User: Which surface of the target does this binder cover? The target is the C-terminal domain of Tdi1, a type VI secretion immunity protein from Gammaproteobacteria.

Target: MFLIHPSKEEINDGLEAWGWLDFSGKEPFAVTAFGDVFFDANDGVYFLDKVSGELEPVCDTKKQLEEILNSADGQDHFLMSELVLLAREHGLILGYGECYEFKILPMLNGEMVFDNLQKMDFKVSLHIAGQIIGQVKDFPEGTQIEEVKLGNS

Starting minibinder: NNSKYGLDVVKFPDPDKGEHVVVLHRKKDDKYALYIYKDGEITEEKVTKEELLKRYPDNETLLEFLQ

Reply: It covers short strands, a helical stretch and loops toward the target's C-terminus, where greasy side chains mix with charged ones. Residues numbered above 100 belong to the target, and lower numbers to the binder. All structures and outcomes here come from computation, not measurement. Each variant is built on, and compared with, the incumbent, the best design so far.

User: What does Y5→F/V9→A do?

Reply: Y5, in a loop, rests against L108 and I145, and V9, in the first strand, against L108. The variant is predicted to bind more tightly and becomes the incumbent. F5 keeps those contacts and a backbone hydrogen bond to I145, adding F139 and T143, while A9 only grazes the target. Losing the hydroxyl may suit this greasy patch, though either change could be responsible.

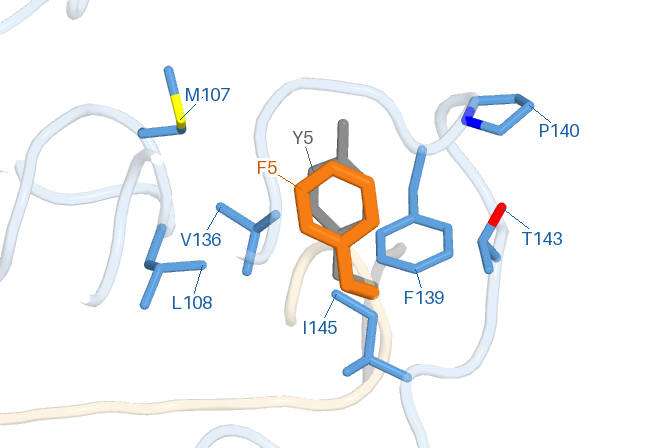
Y5→F near L108, F139 and I145, with the old side chain gray, the new one orange and target residues blue. Only one of the repeated predictions is pictured each time, with dashes for its possible hydrogen bonds; the description keeps to bonds found in a majority of the models.

User: And H25→F?

Reply: H25, in the second strand, has no lasting contact with the target. The change is predicted to be very damaging, leaving no reliable pose. The contacts do not explain this.

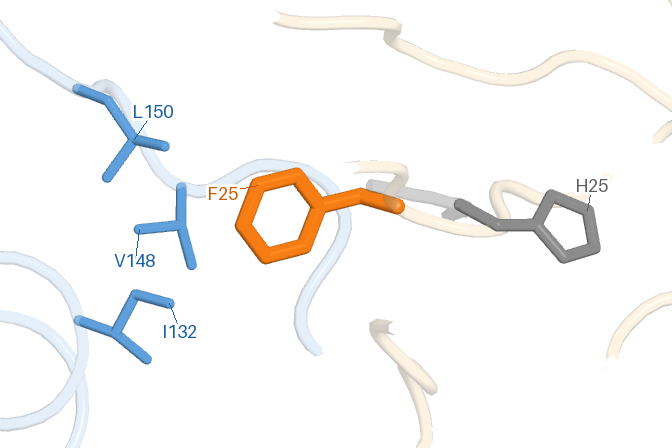
H25→F with I132, V148 and L150.

User: What about N2→L/Y35→H?

Reply: The backbone of loop residue N2 hydrogen-bonds to N109. Y35, in the third strand, lies against K149 and L150 and hydrogen-bonds to the V148 backbone. Together the changes are expected to hurt badly. No trustworthy complex emerges, and their effects cannot be separated here.

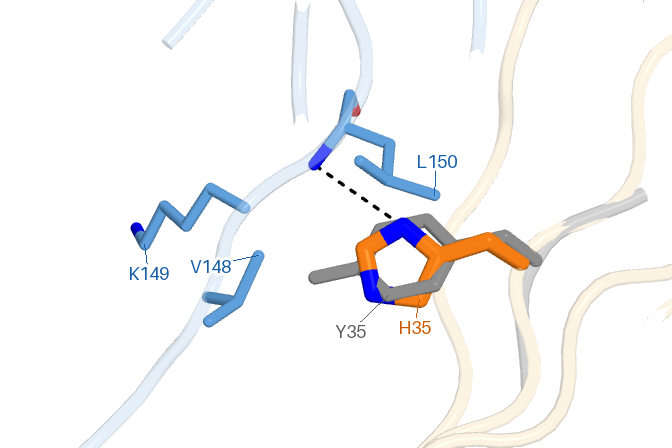
Y35→H beside V148, K149 and L150.

User: How does K11→E/E44→Y fare?

Reply: K11, in the first strand, forms a salt bridge with E101, hydrogen-bonds with F102, K103 and Q118, and touches L105 and I128. E44, in the fourth, pairs with K149. Predicted binding is far weaker, with the pose uncertain. Both salt bridges are forfeited, and E11 might also repel E101.

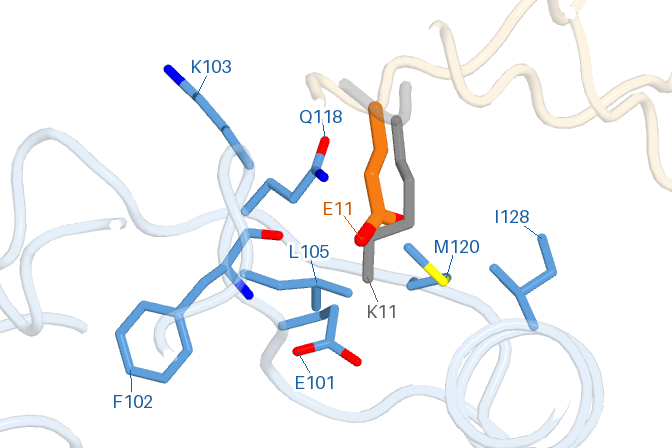
K11→E among E101, K103, L105 and I128.

User: What happens with K4→T/L7→V?

Reply: Loop residue K4 leans on E141, and L7, in the first strand, on V148. This variant underperforms severely in silico and cannot be placed reliably. The shorter side chains may fail to reach their partners.

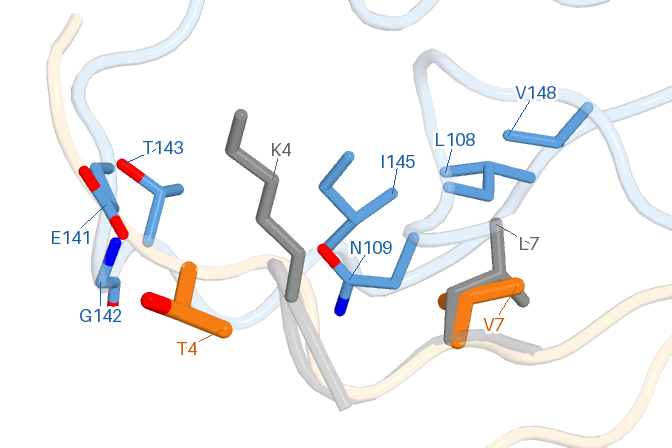
K4→T/L7→V overlaid on the earlier pose, near E141 and V148.

User: And N2→L alone?

Reply: N2 has its backbone hydrogen bond to N109. Leucine is predicted to weaken binding sharply, again without a dependable pose. This change could therefore account for the N2→L/Y35→H result, although a backbone contact does not explain why the side chain matters.

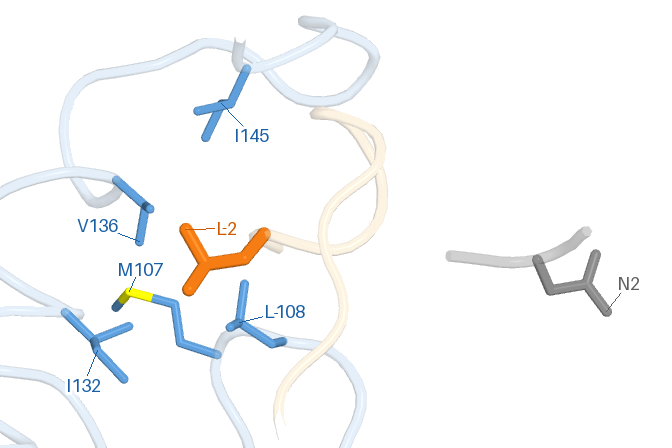
N2→L overlaid on the earlier pose, near M107, L108 and V136.

User: What does K11→L/V21→H do?

Reply: K11 pairs with E101 and lies along L105 and I128, while V21, in the second strand, makes no regular target contact. The pair outperforms the incumbent in silico and replaces it. L11 loses the salt bridge and the bond to F102, keeps its backbone bonds to K103 and Q118, and nestles among L105, M120 and I128. Y35 loses its bond to V148. Hydrophobic packing may be worth more here than the charge pair, though H21, still off the interface, could contribute.

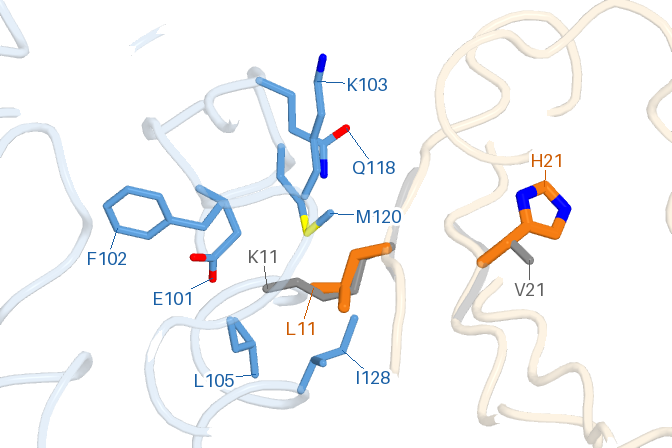
K11→L/V21→H, with target residues E101, L105, M120 and I128.

User: How about V10→W/Y35→K?

Reply: V10 brushes K103 and I104, and Y35 covers K149 and L150. The variant is predicted to bind far more weakly, with no convincing pose. Tryptophan may crowd the first strand, or lysine may be repelled by K149.

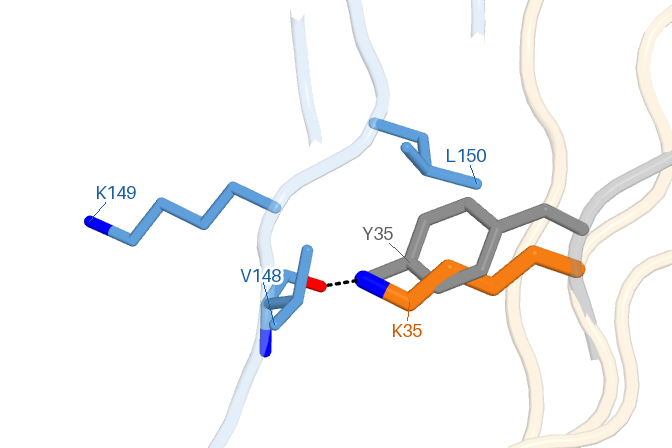
Y35→K beside V148, K149 and L150.

User: What does N2→L do on this incumbent?

Reply: N2 now only skims N109. The change is expected to hurt greatly. L2 settles against M107, L108, I133 and V136, but F5 loses L108 and its backbone bond to I145, and L7 loses V148. Leucine may pull the loop out of place, at a cost that new contacts elsewhere do not repay.

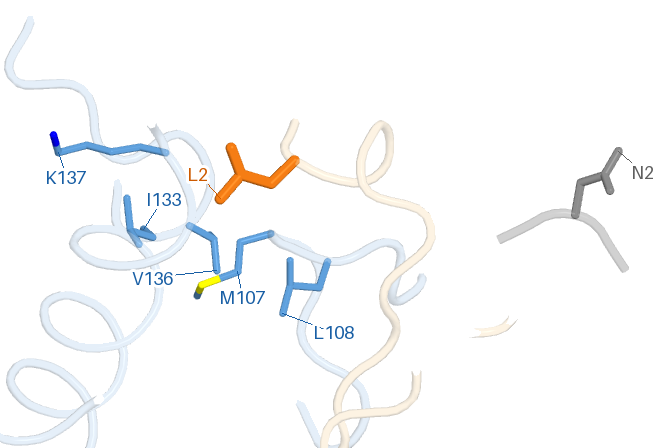
N2→L near M107, L108, I133 and V136, with the old binder overlaid on the new pose.

User: And D8→Q?

Reply: D8 sits in the first strand without a persistent target contact. Glutamine is predicted to be highly damaging. Q8 just reaches L108, and L7 gains contact with it too, neither of which accounts for the drop.

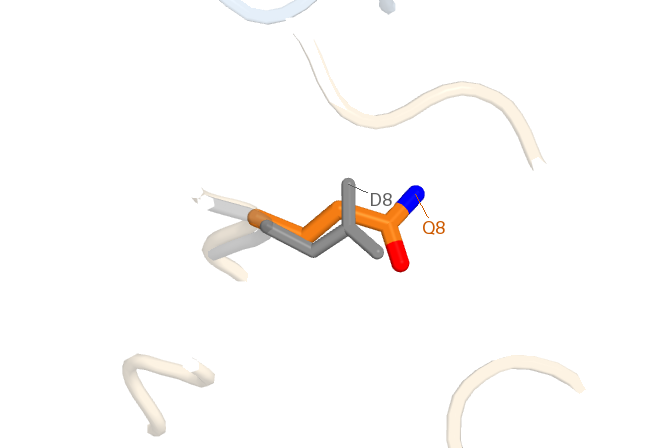
D8→Q, with no target residue close enough to draw.

User: What about combining N2→L/H25→F?

Reply: N2 grazes N109, and H25 is off the interface. In silico, the combination underperforms by a wide margin, as each change does separately. Their contacts stay the same and Y37 gains a hydrogen bond to Q131, so the cause is unclear.

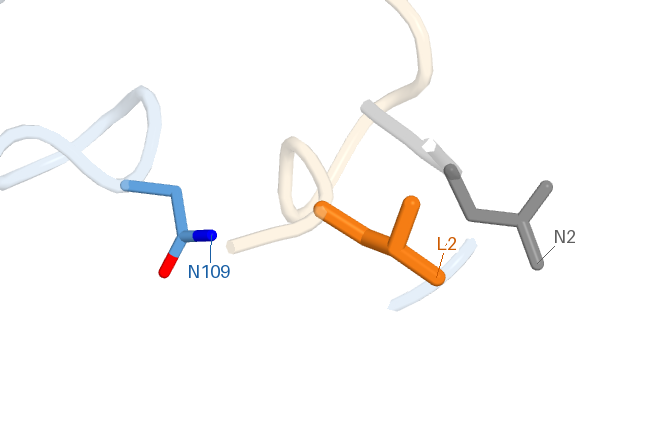
N2→L next to N109.

User: How does Y35→H do by itself?

Reply: Y35 spans K149 and L150. Histidine is predicted to weaken binding. It touches only L150, F5 loses L108, and E44 ends up near the like-charged E147. The smaller, more polar ring probably covers this stretch less well.

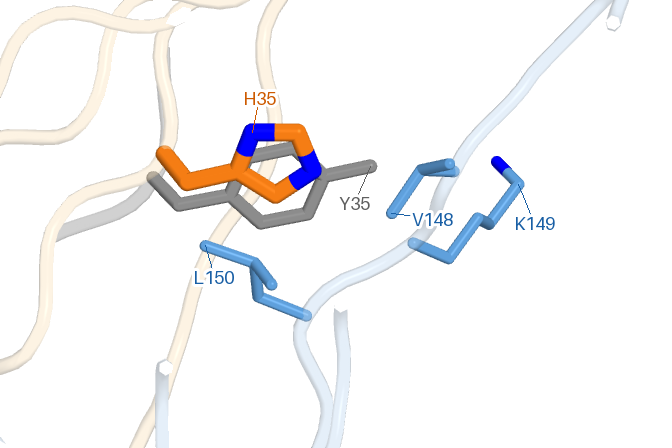
Y35→H with V148, K149 and L150.

User: And D8→Q/Y35→H together?

Reply: D8 has no regular partner, and Y35 rests on K149 and L150. Although each change is expected to hurt alone, the pair is predicted to be tolerated, roughly matching the incumbent, which stays. H35 holds both partners, A9 gains a backbone bond with L105, and F65 meets I104. These gains may compensate, even though F5 loses L108.

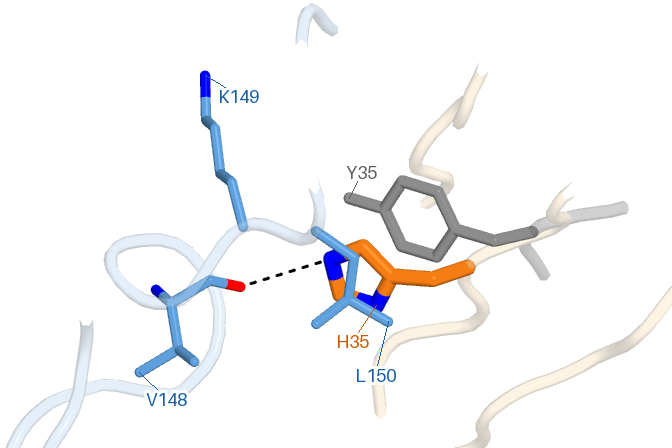
Y35→H alongside V148, K149 and L150.

User: What happens with F5→S/L11→A?

Reply: F5 contacts L108, V136, F139 and I145, and L11 contacts L105, M120 and I128. Predicted binding is about the same, and the incumbent remains. S5 leaves the target, and A11 keeps only the backbone bonds. However, L7 picks up I145, and A9 touches and backbone-bonds with L105, so neighbors may make up for the lost bulk.

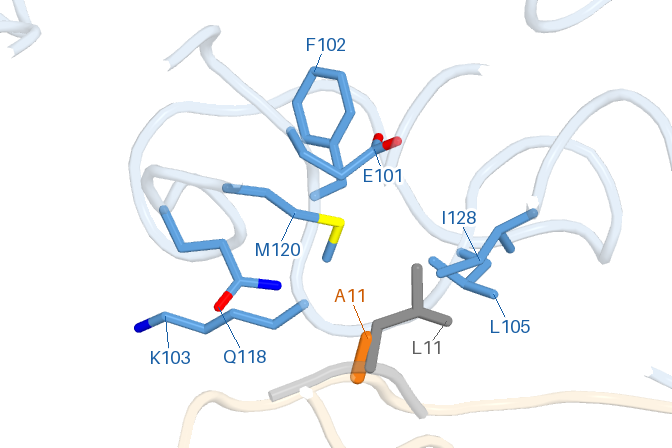
L11→A among K103, L105, M120 and I128.

User: What about N2→T/Y35→E?

Reply: N2 lightly touches N109, and Y35 lies over K149 and L150. These changes are expected to hurt severely, and the binder finds no credible pose. Glutamate may be a poor cover for L150, but threonine could equally be responsible.

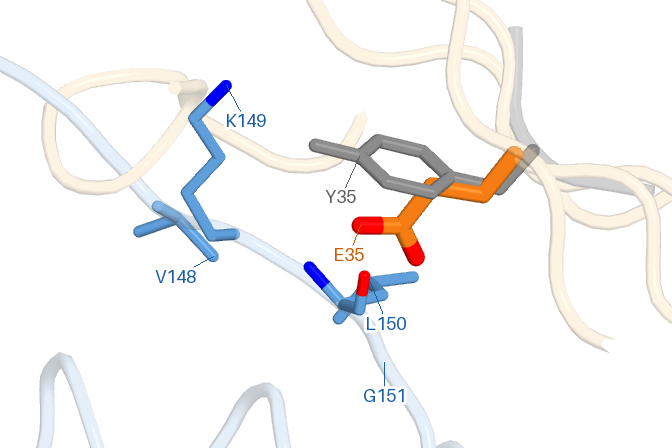
Y35→E overlaid on the earlier pose, near K149 and L150.

User: How does L11→Q/F12→Y fare?

Reply: L11 sits among L105, M120 and I128, while neighboring F12 brushes Q118. The variant is predicted to bind much more weakly. Q11 hydrogen-bonds to the F102 backbone but loses L105 and I128, and V22 also loses I128. Y12 still just brushes Q118. A polar amide probably suits this greasy site poorly, though its effect is not isolated.

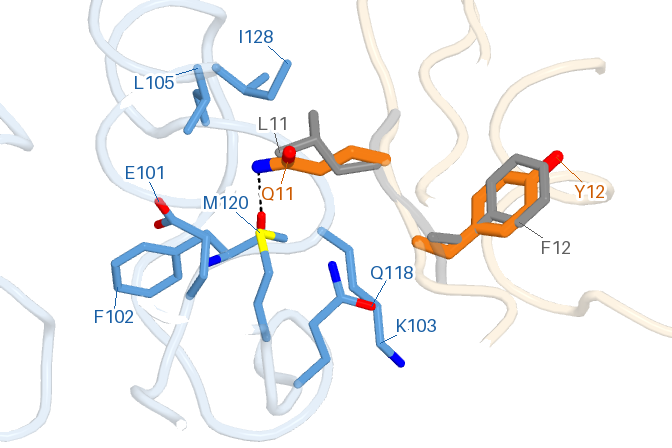
L11→Q/F12→Y, with F102, L105, Q118 and I128.

User: And P13→S?

Reply: P13, in the first strand, skims Q118 and K119. Serine is predicted to be advantageous, and this variant becomes the incumbent. S13 also grazes M120, while L11 gains contact with E101 and H20 with D121. Removing proline's rigid ring may let the strand settle against the target.

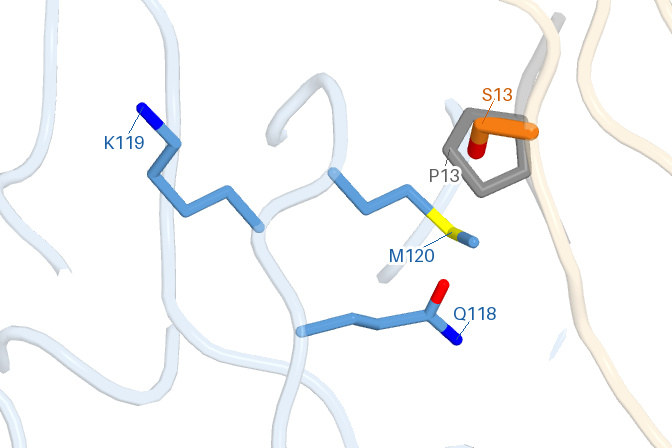
P13→S beside Q118, K119 and M120.

User: What does L11→I do?

Reply: L11 touches E101, L105, M120 and I128. Isoleucine is predicted to be tolerated, with no clear gain, so leucine stays. I11 keeps the three hydrophobic partners and both backbone bonds, suggesting that the site accepts either shape.

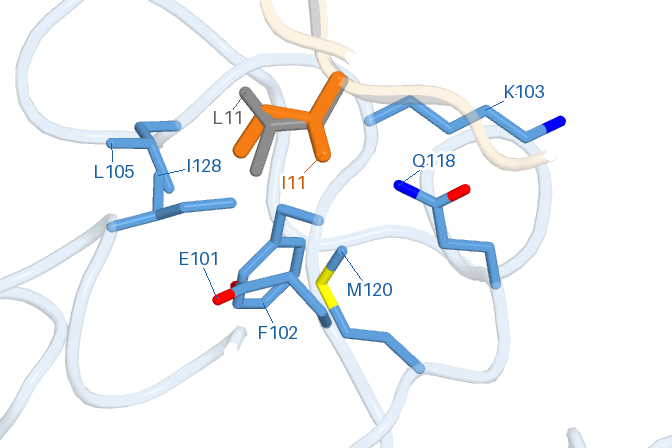
L11→I among L105, M120 and I128.

User: And G6→V/Y35→M?

Reply: Loop residue G6 grazes T143 and Q144, and Y35 covers K149 and L150. The pair is predicted to weaken binding greatly. The pose shifts: V6 meets I145, M35 moves to I128 and Q131, K4 loses E141, and F5 loses F139 and its backbone bond to I145. The loop may need glycine's flexibility, or the sheet may need tyrosine to hold its position.

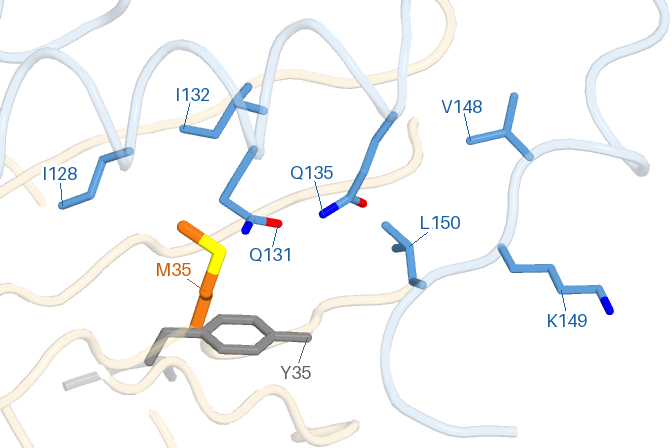
Y35→M with I128, Q131, K149 and L150.

User: Which design comes out best overall?

Reply: The one carrying Y5→F/V9→A/K11→L/P13→S/V21→H. It is predicted to bind far more tightly than the start, with a confidently modelled interface.

Its sequence: NNSKFGLDAVLFSDPDKGEHHVVLHRKKDDKYALYIYKDGEITEEKVTKEELLKRYPDNETLLEFLQ

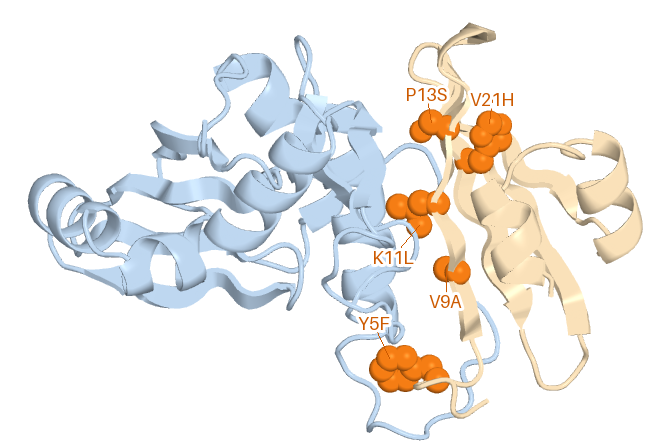
The final complex, with the target pale blue, the binder pale orange and changed side chains as orange spheres.

User: What does this target want from a binder?

Reply: The predictions favor hydrophobic contacts supported by backbone hydrogen bonds. Leucine or isoleucine at position 11 suits L105, M120 and I128, and phenylalanine at 5 suits L108, V136, F139 and I145, although shrinking both together is tolerated, apparently because neighbors compensate. Serine is preferred to proline at 13. Tyrosine at 35 covers K149 and L150, with histidine matching it only alongside Q8.

The modelled interface also uses L7 and L24 against V148, V22 and Y37 against I128, and salt bridges from K28 to E146 and E44 to K149, though none is tested alone.

The predictions argue against leucine at 2, phenylalanine at 25 and glutamine at 8 on its own, despite the few contacts these positions make. More tentatively, since the evidence comes from paired changes, they discourage glutamate or glutamine at 11, a charge at 35, and shorter side chains at 4 and 7.